A nanobody against an ArsR-type helix-turn-helix protein

The starting design was a nanobody modelled against an HTH ArsR-type domain-containing protein from the TACK group of archaea, with all three CDRs and part of its framework touching the target. All structures and binding effects described here were computed, not measured in the laboratory. Residues are numbered sequentially along each chain, not by an antibody scheme.

Target: MDEARRMLKVYRAIDNDHRLNILAVLSNEPGISFNDLAKRIGINRGLLAYHLGVLKRVRLVRCEYERRSKKFTRYWLTEEGMEIVRKFKLNENDEATSIKV

Starting nanobody: EVQLVESGGGLVQPGGSLRLSCAASGYTSSILITGWYRQAPGKGREFVAAIYDSGGTGYADSVKGRFTISRDNSKNTVYLQMNSLRAEDTAVYYCAAIGRTGYLWDYWGQGTQVTVSS

This is the structural model for those sequences.
């Protein structure tokens, strides 16, 4: 029961194009900065902070303070976040993997 | 439960290269992410590079294109290949790891000195 409720929360948290894209980027680049992530995703900083908050609440994403300012500045996936990326193949967009017969 | 030991530091001229190694021992299957930080005298610790156990890599802007992080799973060792070294790269380099259940960098090596000087 608790496992099912958790998975429902996780699926709701990833049911958004920006959040799926965030997970894909983080799977390929551990430790990307907040600013570089915003540029990569193509959204403003406020909207990125909101989506990161949603993903952190379900423990798919984590961050660490980089400087004495104690701001969260570097991001990476948790083990669960990595499992989601693999399950939904979120990081398989490279043209090199699209070999035709 | 996990021990990290760095090696490969030393003195090198500007434009030179060094390869750092981070050998892990103990419960190494618990490691999700391995990375490198550095600290110059009188400065805060700075992120350099990280690699997932699955192979994805990330770099600080100051080292992109010059440094490469890699791993050899058969040796439980992560490497940092440092090319085109500059004086500003002078620092103590620390290997660190995040465990699968950890939230922060739980494990740290003792550090290895890299000095870039003519």
């Amino acid at each position: 029961m608790d496992e099912a409720r958790r998975m429902l929360k996780v699926y709701r948290a990833i049911d958004n194009d920006h959040r799926l894209n965030i997970l894909a980027v983080l799977s390929n680049e551990p430790g990307i900065s907040f600013n570089d992530l915003a540029k990569r995703i193509g959204i403003n900083r406020g909207l990125l902070a909101y989506h990161l908050g949603v993903l952190k609440r379900v423990r798919l994403v984590r961050c660490e303070y980089e400087r004495r300012s104690k701001k969260f500045t570097r991001y990476w996936l948790t083990e669960e976040g990595m499992e989601i990326v693999r399950k939904f193949k979120l990081n398989e967009n490279d043209e090199a993997t699209s070999i035709k017969v | 439960e996990v021990q990290l030991v760095e090696s490969g530091g030393g003195l090198v001229q500007p434009g030179g290269s060094l390869r750092l190694s981070c050998a892990a021992s103990g419960y190494t299957s618990s490691i999700l992410i391995t990375g490198w930080y550095r600290q110059a005298p009188g400065k805060g610790r700075e992120f350099v590079a990280a690699i997932y156990d699955s192979g994805g890599t990330g770099y600080a802007d100051s080292v992109k294109g010059r440094f490469t992080i890699s791993r050899d799973n058969s040796k439980n060792t992560v490497y940092l290949q440092m090319n085109s070294l500059r004086a500003e790269d002078t620092a103590v380099y620390y290997c660190a790891a995040i465990g699968r259940t950890g939230y922060l960098w739980d494990y740290w090596g003792q550090g290895t000195q890299v000095t870039v000087s003519s």

In CDR1, Leu32 rested on target Thr78 and Glu79, and Ile33 on target Trp76. CDR2 lay along the target's stretch from Leu26 to Pro30, with Tyr52 also reaching target Met82. CDR3 met the target's strand residues Arg62, Glu64 and Trp76 and formed a salt bridge to its Glu79. The starting design served as the first running best.

The Y52I mutant, in CDR2, showed a large decrease in predicted affinity. Tyr52 had hydrogen-bonded to the backbone of target Leu26 and Leu77 while packing against Leu26, Ser27, Pro30 and Met82. Isoleucine kept only the Pro30 and Met82 contacts, probably because it is shorter and has no polar group.

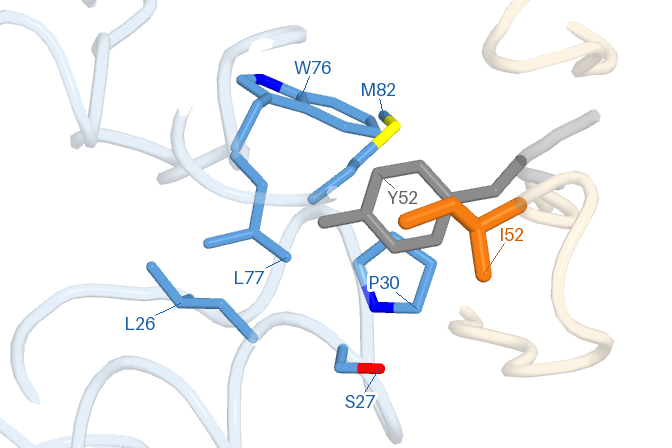
Y52I near target Leu26, Pro30, Leu77 and Met82, with the old side chain gray, the new one orange and target residues blue. These views use one predicted model apiece and draw its polar contacts as dashes; the text counts only contacts that most of the models share.

With S54N, also in CDR2, the modelled interface deteriorated. Ser54 had only grazed target Met82, whereas asparagine packed against it, as did binder Leu32. These added contacts did not explain the decline.

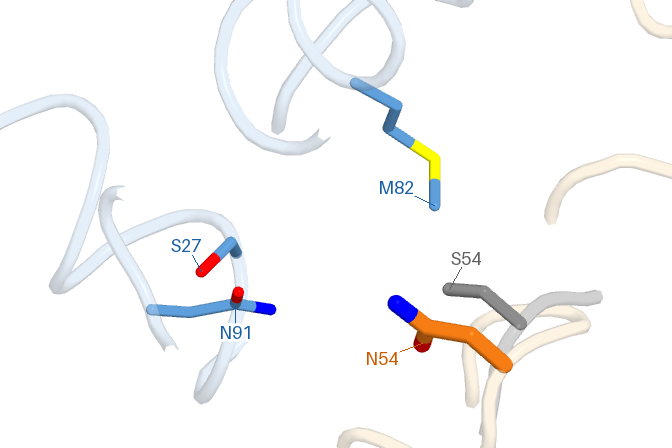
S54N with target Ser27, Met82 and Asn91.

Predicted affinity decreased for Y52S. Serine made neither backbone hydrogen bond and merely brushed target Ser27, Pro30 and Met82. The contacts left it unclear why this cost less than isoleucine had.

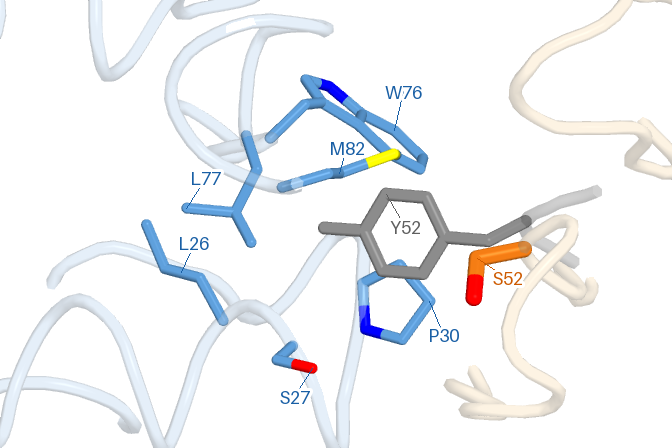
Y52S with target Leu26, Ser27, Pro30, Leu77 and Met82.

The mutant S54Y/G56I/T57Y/R100Y brought a large deterioration of the modelled interface, and could not be placed reliably on the target. It enlarged three CDR2 residues, including Thr57, whose backbone had bonded to that of target Asn28. It also removed the salt bridge from Arg100 in CDR3 to target Glu79. Either crowding or the lost charge could have contributed.

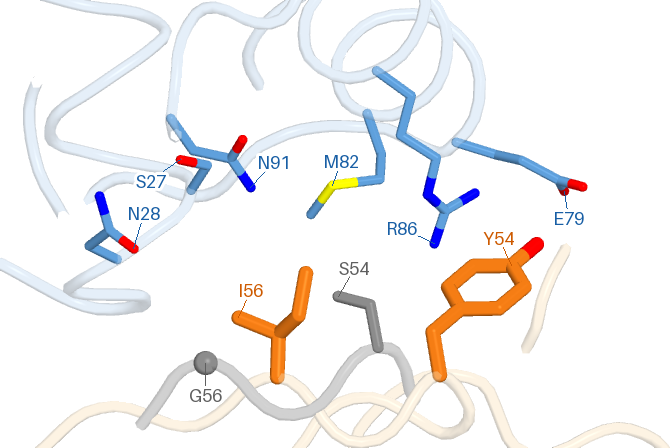
G56I and S54Y with target Ser27, Asn28, Glu79 and Met82.

Y52F sharply decreased predicted affinity, leaving the binding pose uncertain. Phenylalanine differs from tyrosine only in lacking the hydroxyl, which suggested that the bonds to the backbone of target Leu26 and Leu77 mattered and that a ring alone was insufficient.

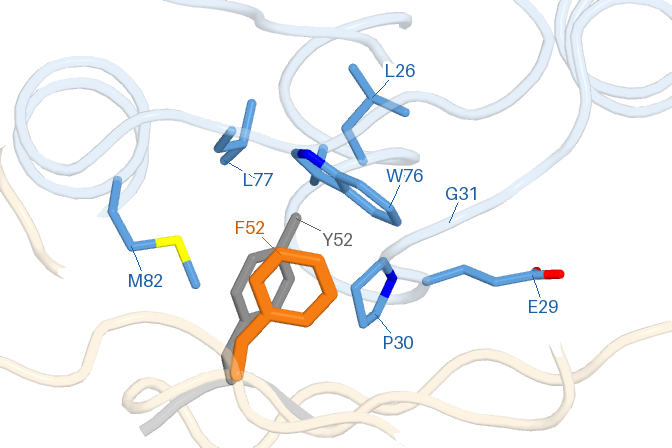
Y52F laid onto the earlier design's pose, with target Leu26, Pro30, Leu77 and Met82.

For I33F, in CDR1, the modelled interface deteriorated greatly, and no dependable pose emerged. Ile33 had packed against target Trp76, in a space that may have been too tight for a phenyl ring.

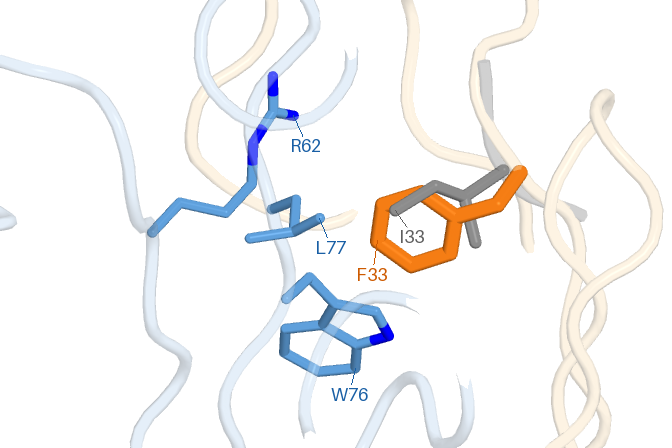
I33F with target Arg62, Trp76 and Leu77.

The mutant G56A/T57A/G99L/Y103D gave a large increase in predicted affinity and became the running best. In CDR2, Ala56 packed on target Asn28, which glycine had hardly reached, while position 57 lost its backbone bond to that residue. In CDR3, position 99 still only skimmed target Arg62, and position 103 exchanged packing on Arg62 for a hydrogen bond made through its own backbone. Binder Ala50 gained contact with target Trp76, and binder Leu104 with target Arg62 and Glu64. The loops may have settled more closely, but no single swap could be credited.

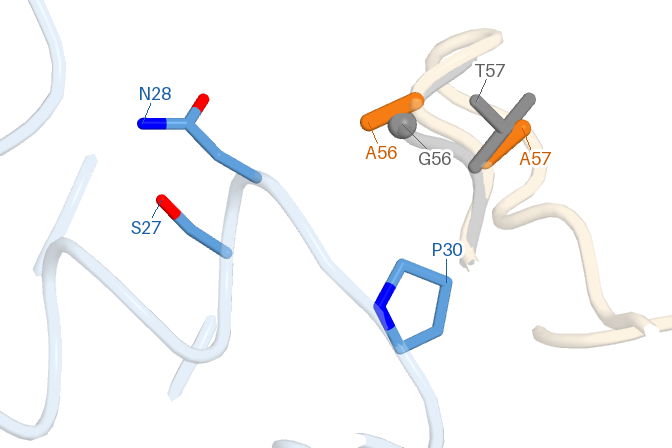
G56A and T57A with target Ser27, Asn28 and Pro30.

The reversion D103Y left predicted affinity essentially unchanged, so Asp103 was retained. Tyrosine made the same backbone bond to target Arg62, although binder Leu104 lost its packing on Arg62 and binder Trp105 its hydrogen bond to target Glu64. The aspartate's negative charge therefore seemed unnecessary for the earlier gain.

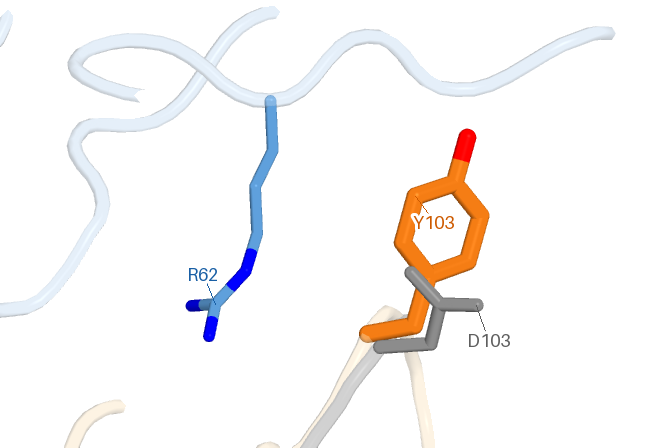
D103Y with target Arg62.

Y52H made the modelled interface deteriorate steeply. Histidine packed on target Pro30 and Met82 but made neither backbone bond, and binder Phe47, Ala50 and Leu104 each lost a contact. Although polar, its ring probably could not reach as far as the tyrosine hydroxyl.

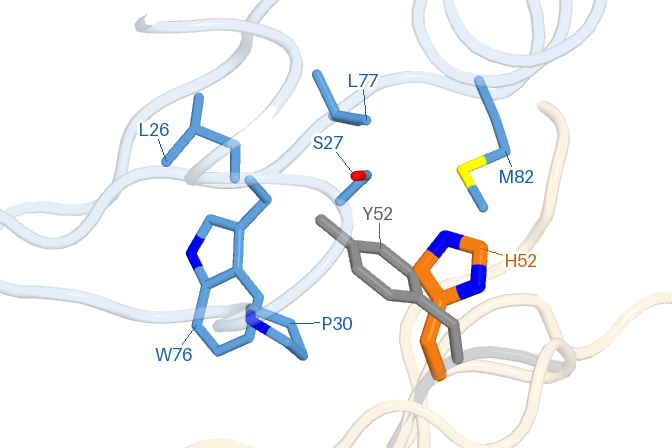
Y52H with target Leu26, Pro30, Leu77 and Met82.

A large decrease in predicted affinity followed I33L/Y52W/L99G/W105F, and the mutant had no trustworthy pose. The swaps altered two residues that packed on target Trp76, Ile33 and Trp105, and removed the latter's ability to hydrogen-bond to target Glu64. Given the single swaps at position 52, losing the tyrosine was a likely contributor, though it was not isolated here.

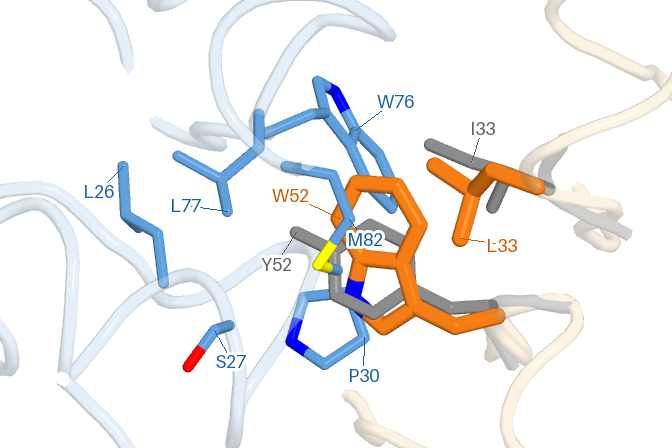
Y52W and I33L with target Leu26, Pro30, Trp76, Leu77 and Met82.

With S54D, predicted affinity decreased. Aspartate, like serine, scarcely met target Met82. Binder Leu32 gained contact with Met82, while binder Phe47 and Ala50 lost theirs with target Trp76. Since neutral asparagine had also fared poorly, charge alone was an unlikely cause, and this CDR2 position may simply suit a smaller residue.

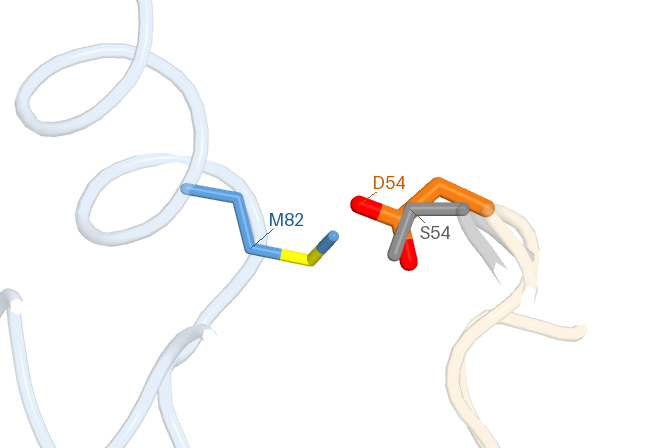
S54D with target Met82.

The modelled interface deteriorated substantially in A56V/A57Q/I98Y/L99Y. The larger CDR2 residues added nothing: Val56 still packed on target Asn28, and Gln57 remained at the fringe. In CDR3, Tyr98 kept isoleucine's packing on target Arg62 and added a hydrogen bond, but Tyr99 found no stable partner. Binder Ala50 lost target Pro30, and binder Leu104 lost Arg62 while gaining target Trp76. The combined bulk may have shifted the loops.

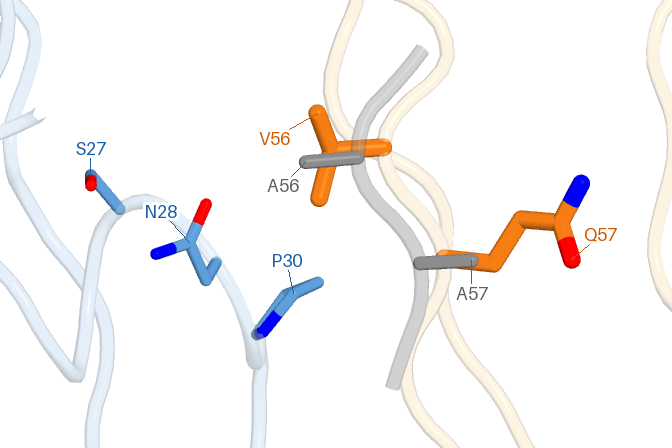
A56V and A57Q with target Ser27, Asn28 and Pro30.

L32V, in CDR1, decreased predicted affinity. Leucine had lain against target Thr78 and Glu79, whereas valine held no consistent contact, apparently being too short to reach them.

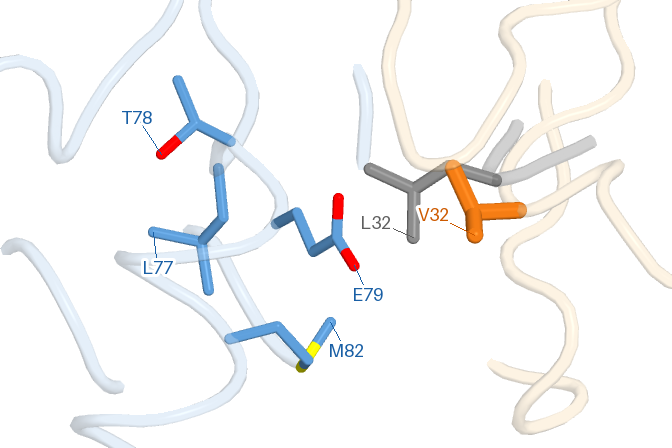
L32V with target Leu77, Thr78, Glu79 and Met82.

For G58F/R100S/L104V/W105Q, predicted affinity decreased greatly and the pose became uncertain. The mutant put a ring where Gly58 in CDR2 had skirted target Pro30. In CDR3 it removed the salt bridge to target Glu79, shortened the leucine lying across target Arg62, Cys63 and Glu64, and took away the indole on target Trp76. These effects could not be separated.

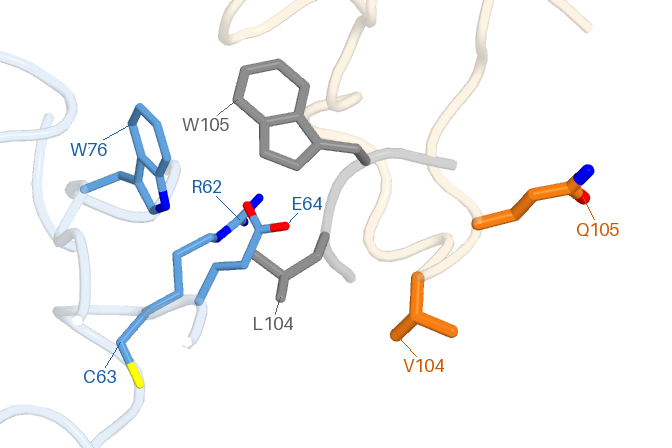
L104V and W105Q laid onto the earlier design's pose, with target Arg62, Cys63, Glu64 and Trp76.

L32F improved the modelled interface, and this mutant became the running best. Phenylalanine kept the contacts with target Thr78 and Glu79 and extended to Met82, whose flexible, sulfur-containing side chain generally packs well against aromatic rings. Together with the valine result, this suggested that position 32 benefited from nonpolar reach.

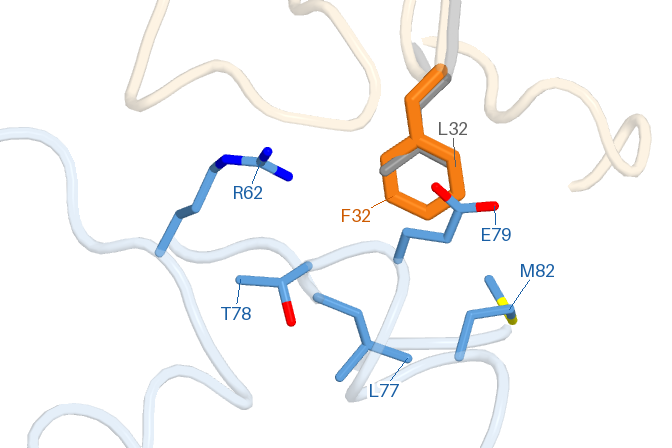
L32F with target Thr78, Glu79 and Met82.

The mutant I33V/Y52L/R100S/L104P showed a large decrease in predicted affinity and could not be positioned with confidence. It trimmed the side chain on target Trp76, removed the Tyr52 hydroxyl and the salt bridge to target Glu79, and put a rigid proline where leucine had covered target Arg62 and Glu64. Any of these could have contributed.

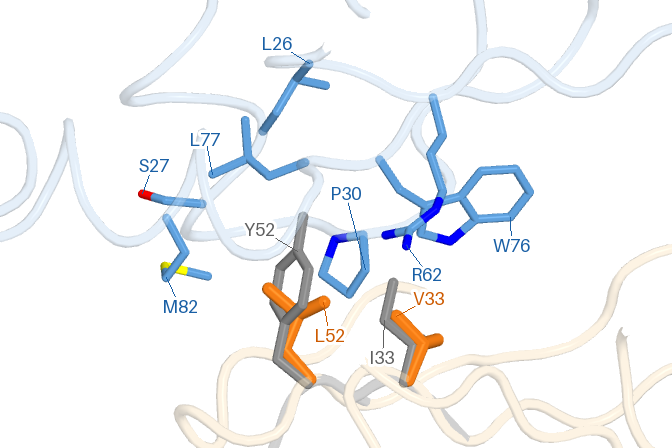
Y52L and I33V laid onto the earlier design's pose, with target Leu26, Pro30, Trp76, Leu77 and Met82.

The best design overall carried L32F/G56A/T57A/G99L/Y103D. Its predicted affinity had increased greatly over the start, and its interface was modelled with confidence.

Final nanobody: EVQLVESGGGLVQPGGSLRLSCAASGYTSSIFITGWYRQAPGKGREFVAAIYDSGAAGYADSVKGRFTISRDNSKNTVYLQMNSLRAEDTAVYYCAAILRTGDLWDYWGQGTQVTVSS

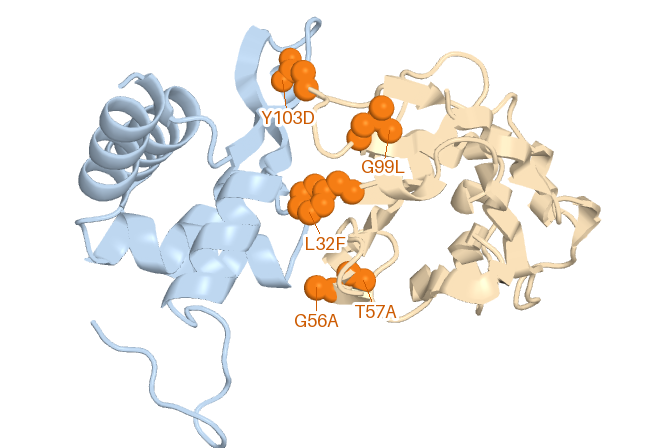
The whole final complex, with the target pale blue, the binder pale orange and the side chains that differ from the start as orange spheres.

Against this target, the predictions most clearly favored tyrosine at binder position 52, packing on target Pro30 and Met82 and bonding to the backbone of Leu26 and Leu77. They also favored a large nonpolar residue at 32 to cover target Thr78, Glu79 and Met82, isoleucine over phenylalanine at 33 against target Trp76, and serine over asparagine or aspartate at 54. Alanines at 56 and 57 and leucine at 99 were supported only as a group, while 103, bonding through its backbone, accepted aspartate or tyrosine.

The favored design also kept Arg100 paired with target Glu79, Leu104 on target Arg62 and Glu64, and Trp105 on target Trp76, though none was tested alone. Its framework, never varied, placed Tyr37 against target Glu64, Phe47 against target Gly31, Arg74 and Trp76, and Lys64 against target Glu29. The predictions argued against replacing Tyr52, shortening residue 32, or adding several bulky side chains to CDR2 and CDR3 at once.